The target is an IrrE N-terminal-like domain-containing protein from Chloroflexi bacterium RBG_13_46_14, possibly just one domain of the full chain. The site is mostly helical, with leucine-rich stretches, charged side chains and a few adjoining loops.

Target sequence: MFELFKSEFKKWQERFGLNGYHIFFKYEPIDGSFANITINQGDMVATVRLNSKPDKEEKPFIDVKRSAKHEAVHLLCGRLHQDGGYRYCSSSEINEAEEELVNRLVNLIPDYE

Starting design, a three-helix minibinder: SDAIARAFVQVIRENPDDQKLVQEALAALVAYRYQREVGVLGKGPLTPEQQAELDQKLRDAKAAVESGNYEEYLQ

Every structure and change in binding described here is computed, and none has been checked by experiment. Each round mutates the incumbent, meaning the best design so far, and is compared with it. The binder has 75 residues, so higher numbers always belong to the target; lower numbers are the binder's unless marked otherwise.

Round 1 tries Glu24→Leu in helix 2, where the glutamate lies against the target's Tyr86, Ala97, Glu98 and Leu101. Predicted affinity rises, and this becomes the incumbent. Leucine keeps the last three partners, adds His81 and Ile94, and makes a backbone hydrogen bond to His81. It probably helps by removing a negative charge beside Glu98 while covering nonpolar surface.

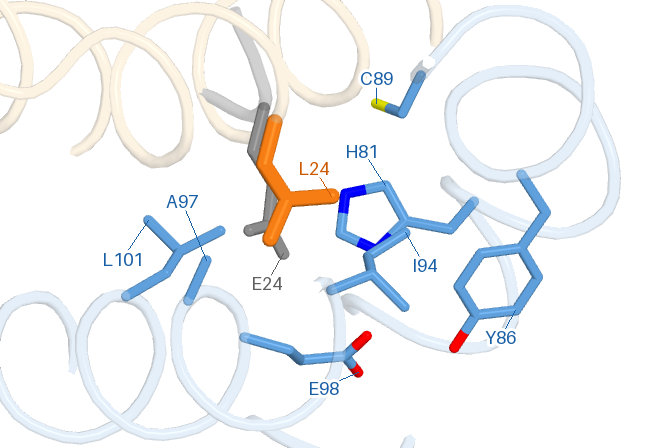
Glu24→Leu near His81, Ile94, Glu98 and Leu101, with the old side chain gray, the new one orange and target residues blue. Dashes in these pictures mark polar contacts in a single prediction; some don't hold up in repeat predictions, and the text doesn't count them.

Round 2 is Ala3→Trp, at a helix 1 position touching the target's Pro110. Predicted affinity holds level, so the incumbent stays. Tryptophan reaches the target's Phe16 and Ile109, but Ala7 loses Leu108, which may offset the gain.

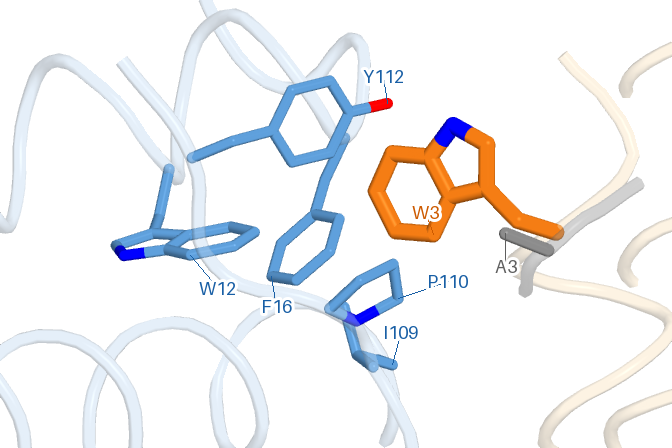
Ala3→Trp with the target's Phe16, Ile109 and Pro110.

One turn along, Ala7 rests on Leu108, and round 3 makes Ala7→Ile. Predicted affinity falls sharply. Isoleucine touches both Leu108 and Ile109, yet Ala3 comes off Pro110. The extra bulk seems to prop the start of the helix away from the target.

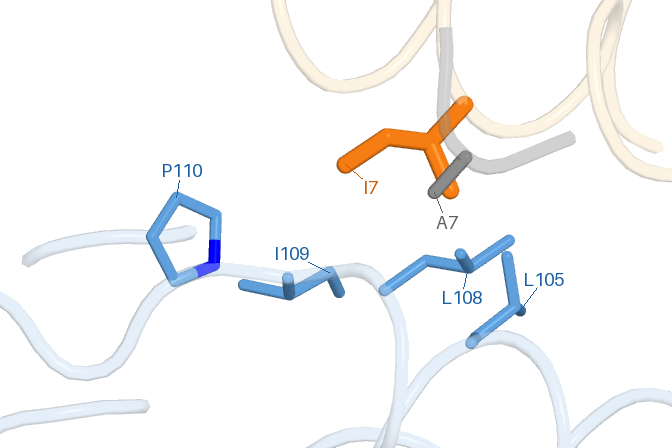
Ala7→Ile beside the target's Leu105, Leu108, Ile109 and Pro110.

Round 4 combines Ala7→Phe, Gln10→Val and Gln23→Glu. The first two original residues contact Leu108, while Gln23 in helix 2 has no steady partner. The result is a large fall in predicted affinity. Phe7 spreads over Leu108, Ile109 and Pro110, Val10 keeps Leu108, and Glu23 remains free. Ala3 again loses Pro110, which suggests crowding at position 7, though the mutations are not separated.

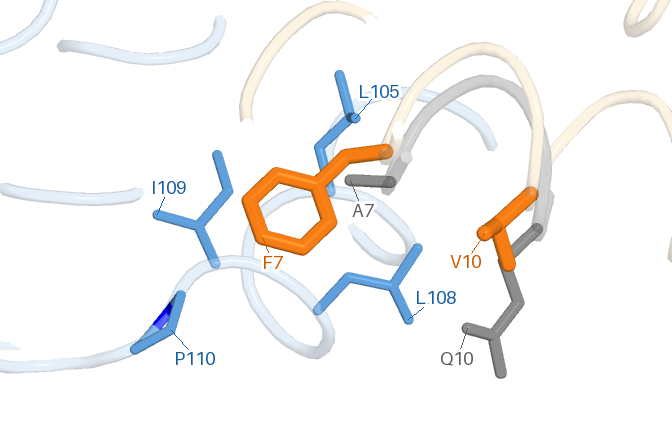
Ala7→Phe and Gln10→Val with the target's Leu108, Ile109 and Pro110.

Round 5 brings Ala7→Gly over Leu108, Gly42→Asn in a loop that grazes the target's Gly17, and Leu54→Ile where helix 3 meets Asp83. Predicted affinity falls. Asn42 hydrogen-bonds to the target backbone at Gly17 and Asn19, but Gly7 and Ile54 make only faint contact. Lost packing, along with glycine's tendency to loosen helices, may outweigh the new bonds.

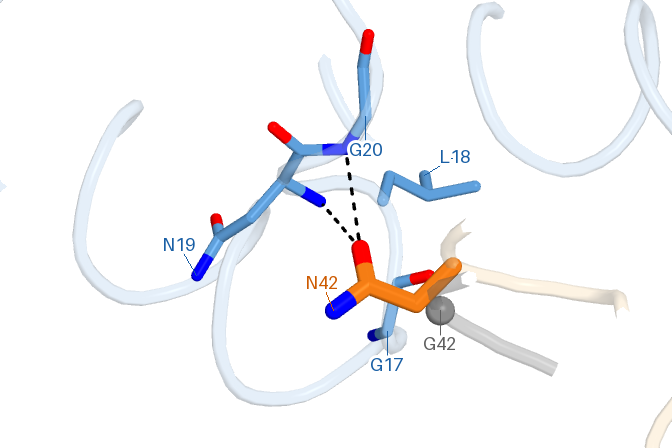
Gly42→Asn beside the target loop from Gly17 to Gly20.

In round 6, Gln23→Asp replaces a residue with no lasting hold on the target. Predicted affinity is essentially unchanged. Aspartate finds no partner either, presumably why the added charge matters little.

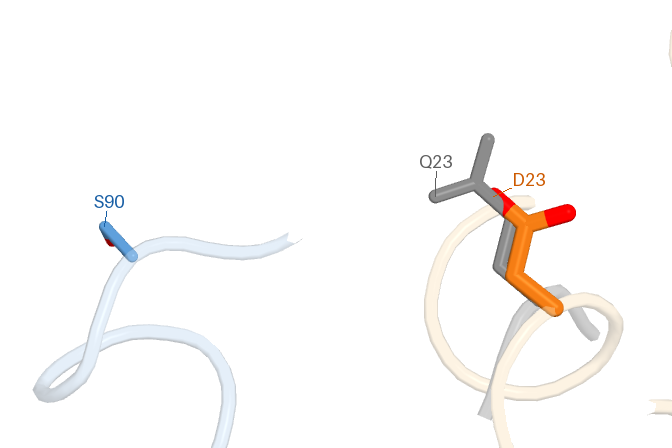
Gln23→Asp with the target's Ser90.

Round 7 tests Ala7→Leu, again over Leu108. Predicted affinity falls a long way. Leucine adds Ile109 while Ala3 loses Pro110, just as with isoleucine. Since leucine is comfortable in helices, size is the likelier problem.

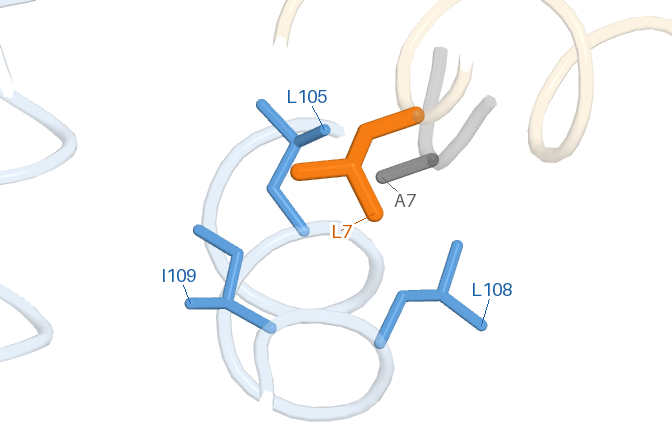
Ala7→Leu facing the target's Leu105, Leu108 and Ile109.

Val11, further along helix 1, sits against Leu101 and Arg104. With Val11→Arg in round 8, predicted affinity falls steeply. The binder can no longer be placed reliably, so there are no new contacts to read. A long cation would plausibly fit poorly between a leucine and another arginine.

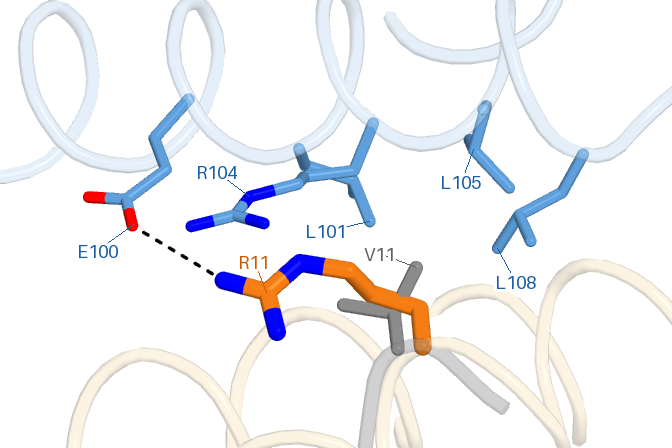
Val11→Arg with the target's Glu100, Leu101 and Arg104.

Round 9 makes Leu41→Ile in the loop, where leucine only brushes the target's Phe16 and Gly17. There is no real shift in predicted affinity. Isoleucine skims the same pair, as might be expected of a conservative swap at the rim.

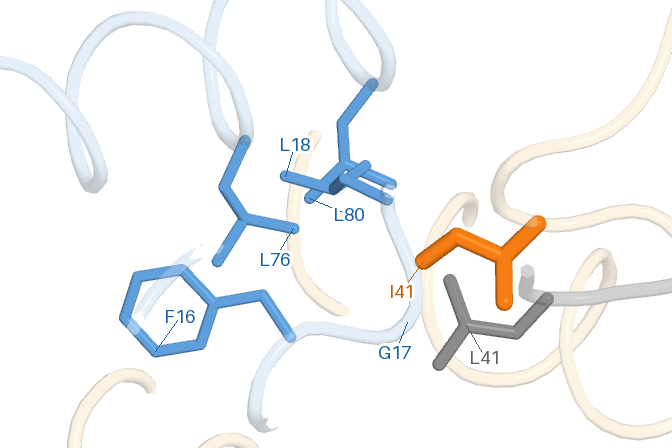
Leu41→Ile near the target's Phe16, Gly17 and Leu18.

Round 10 takes Leu58→Arg at a helix 3 position lying on Gly84 and Tyr88. Predicted affinity stays about where it was. Arginine forms a salt bridge with Asp83, but the binder shifts: Phe8 trades Leu80 and Leu101 for Cys77, and Ala28 leaves His81. The charge pair may merely pay for the lost packing.

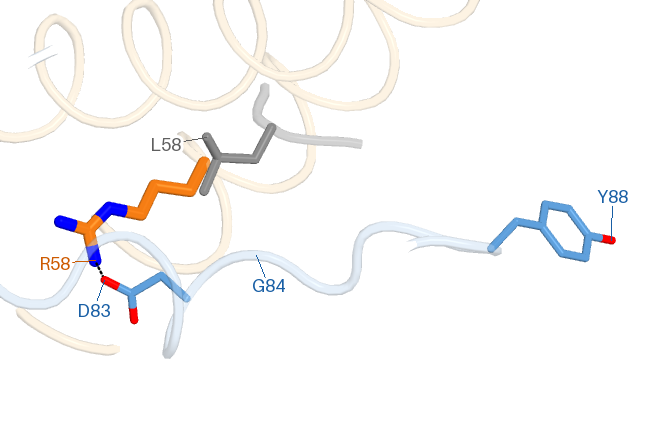
Leu58→Arg with the target's Asp83, Gly84 and Tyr88.

Round 11 groups Ala7→Thr, Phe8→Tyr and Tyr32→Phe. Ala7 touches Leu108, Phe8 nestles among Leu80, Leu101 and Leu105, and Tyr32 in helix 2 meets Leu80. Predicted affinity falls heavily, and no trustworthy bound arrangement emerges. Putting hydroxyl groups among leucines could be responsible, as could bulk at position 7, but no single mutation can be blamed.

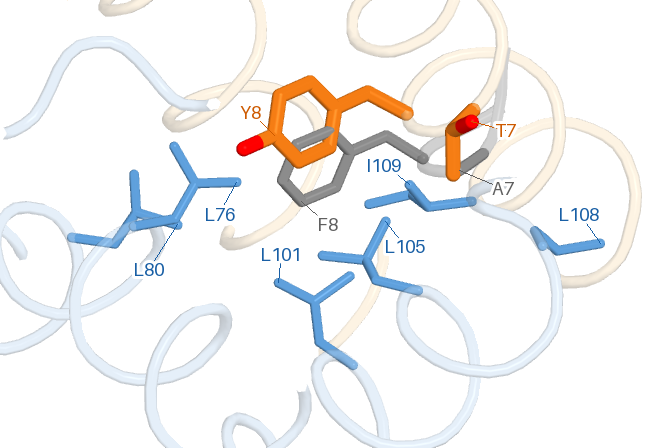
Phe8→Tyr and Ala7→Thr among the target's Leu80, Leu101, Leu105 and Leu108.

In round 12, Leu41→Arg alters the light contact with the target's Phe16 and Gly17. Predicted affinity neither rises nor falls appreciably. Arginine has no steady partner, and the binder resettles, with Phe8 moving to Leu76 and Leu24 exchanging His81 for Leu80. These trades appear to balance.

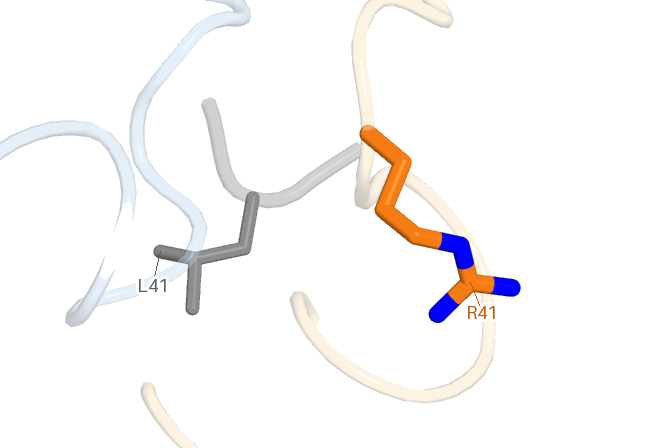
Leu41→Arg, with the old binder overlaid on the new pose and no target residue near enough to draw.

Round 13 is Ala28→Met, where helix 2 faces Leu80 and His81. Predicted affinity is flat, leaving Leu24 as the only mutation carried so far. Methionine keeps both partners and extends to Cys77, Glu98 and Leu101. The contacts do not explain why that wider reach earns nothing.

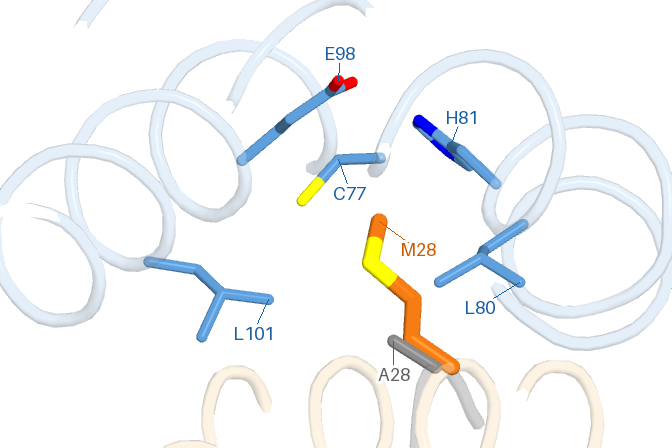
Ala28→Met amid the target's Cys77, Leu80, His81, Glu98 and Leu101.

Gln35, late in helix 2, hydrogen-bonds to Asp83, and round 14 makes Gln35→Glu. Predicted affinity rises, giving a new incumbent. Glutamate forms a salt bridge with Arg79, the Val40 backbone also bonds to that arginine, and Leu41 settles on the target's Leu18. Securing Arg79 and the loop apparently outweighs having Asp83's negative charge close by.

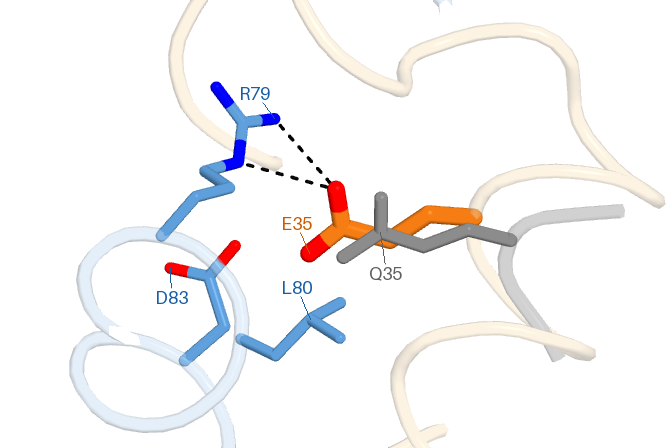
Gln35→Glu with the target's Arg79, Leu80 and Asp83.

Round 15 applies Ala7→Val, Ala31→Val and Leu41→Gln, at positions touching the target's Leu108, Leu80 and Leu18 respectively. A steep fall in predicted affinity follows. Val7 adds Leu105 and Ile109 as Ala3 loses Pro110, and Val31 stays on Leu80. Gln41 gives up the target's Leu18, and the Val40 bond to Arg79 disappears. Crowding at position 7 would match earlier rounds, though the loop may contribute.

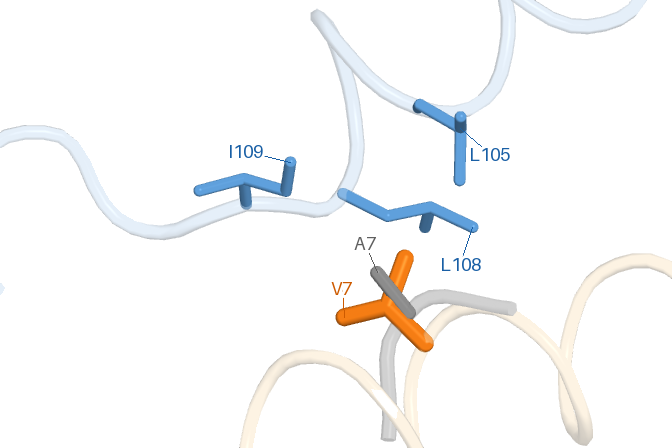
Ala7→Val against the target's Leu105, Leu108 and Ile109.

Round 16 applies Ala27→Leu, Ala28→Thr and Ala31→Pro in helix 2. Ala27 scarcely reaches Gly85, while the other two lie on Leu80. Predicted affinity rises, and all three join the incumbent. Leu27 meets Tyr88, Thr28 hydrogen-bonds to His81, and both Thr28 and Pro31 retain Leu80. Elsewhere, Gln23 bonds to Glu93 and Lys62 to the Tyr88 backbone. The contacts around Tyr88 and His81 are a plausible cause, but credit belongs to the set; proline usually strains a helix and may simply be tolerated.

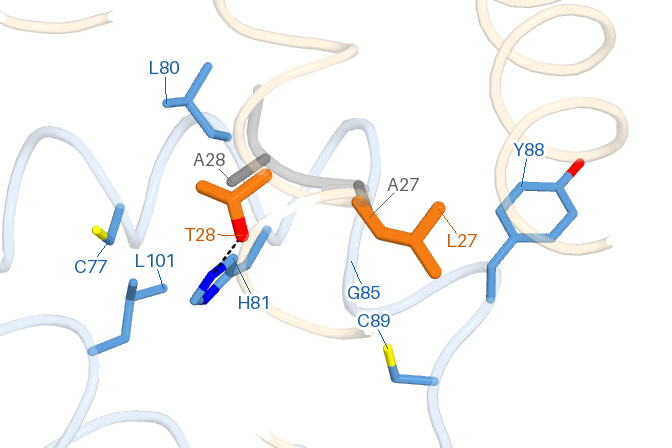
Ala28→Thr and Ala27→Leu with the target's Leu80, His81, Gly85 and Tyr88.

Round 17 consists of Leu24→Glu, Leu27→Asp and Thr28→Ala. Leu24 covers the patch around Ile94 and Leu101, Leu27 touches Tyr88, and Thr28 bonds to His81. Predicted affinity falls far below the incumbent's. Glu24 loses Ile94, Asp27 lies on Tyr86 instead of Tyr88, and Ala28 cannot make the side-chain hydrogen bond. Replacing two leucines with acids beside an acidic target helix is probably costly, consistent with round 1.

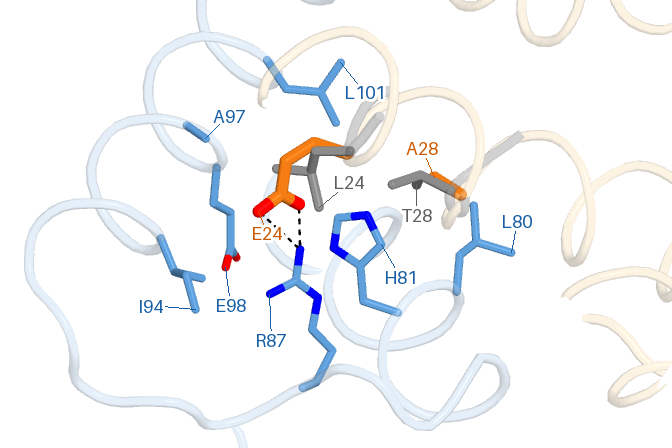
Leu24→Glu and Thr28→Ala near the target's Leu80, His81, Ile94 and Glu98.

Round 18 tries Tyr32→His, Glu35→Tyr and Lys43→Glu. Tyr32 rests on Leu80, Glu35 pairs with Arg79, and the loop's Lys43 grazes the target's Met44 and Arg79. Predicted affinity comes out much the same, so the incumbent stands. His32 keeps Leu80, Tyr35 hydrogen-bonds to Arg79 and Asp83, and Glu43 has no stable contact. The loop loses backbone bonds to the target's Arg79 and Gly20, perhaps offset by the tyrosine's bonds and a new salt bridge from Glu14 to Arg104.

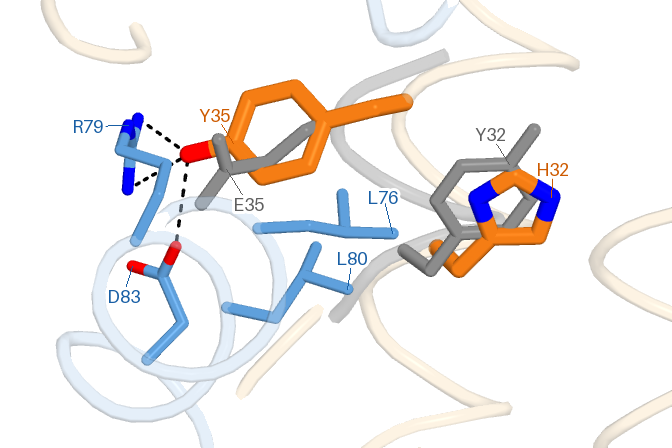
Glu35→Tyr and Tyr32→His with the target's Arg79, Leu80 and Asp83.

Round 19 makes Leu24→Phe, where leucine contacts His81, Ile94, Ala97, Glu98 and Leu101. Predicted affinity falls. Phenylalanine has the same partners, so contacts alone give no reason; the larger, rigid ring may fit less comfortably.

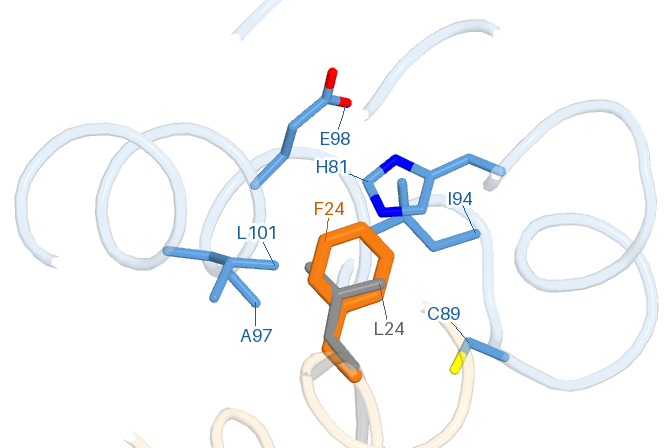
Leu24→Phe among the target's His81, Ile94, Ala97, Glu98 and Leu101.

The best design overall is the one from round 16, carrying Glu24→Leu, Ala27→Leu, Ala28→Thr, Ala31→Pro and Gln35→Glu. Its predicted affinity is far above the starting design's, and its interface is modelled with confidence.

Final sequence: SDAIARAFVQVIRENPDDQKLVQLALLTLVPYRYEREVGVLGKGPLTPEQQAELDQKLRDAKAAVESGNYEEYLQ

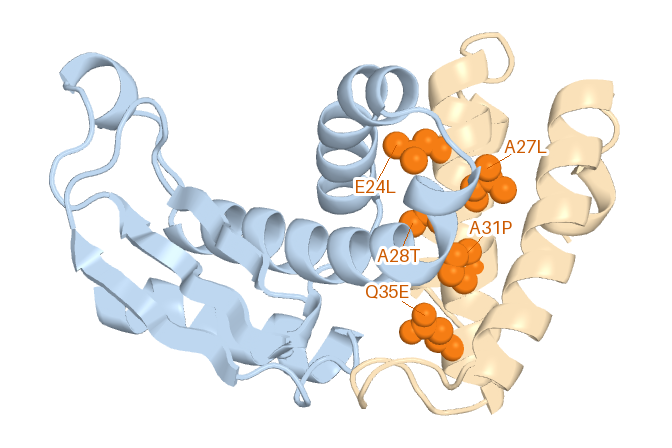
The final complex, with the target pale blue, the binder pale orange and side chains that differ from the start as orange spheres.

For this target, the predictions favor a closely fitted nonpolar face with polar partners around it. On helix 1, that means alanine at position 7 against Leu108, with Phe8 and Val11 retained around Leu101. On helix 2, they favor leucine at 24 over either glutamate or phenylalanine, and glutamate at 35 to pair with Arg79. Leu27, Thr28 and Pro31 are favored as a group, facing Tyr88, His81 and Leu80. In the final model, the loop backbone also holds the target's Arg79 and Gly20, while helix 3 covers Asp83, Arg87 and Tyr88.

The predictions argue against bulk at position 7, arginine at 11, and acids on the face formed by 24 and 27. The single swaps tried at 3, 23, 41 and 58 make little difference. Touching more of the target is not enough by itself: the favored side chains appear to be those whose size and charge suit their neighbors.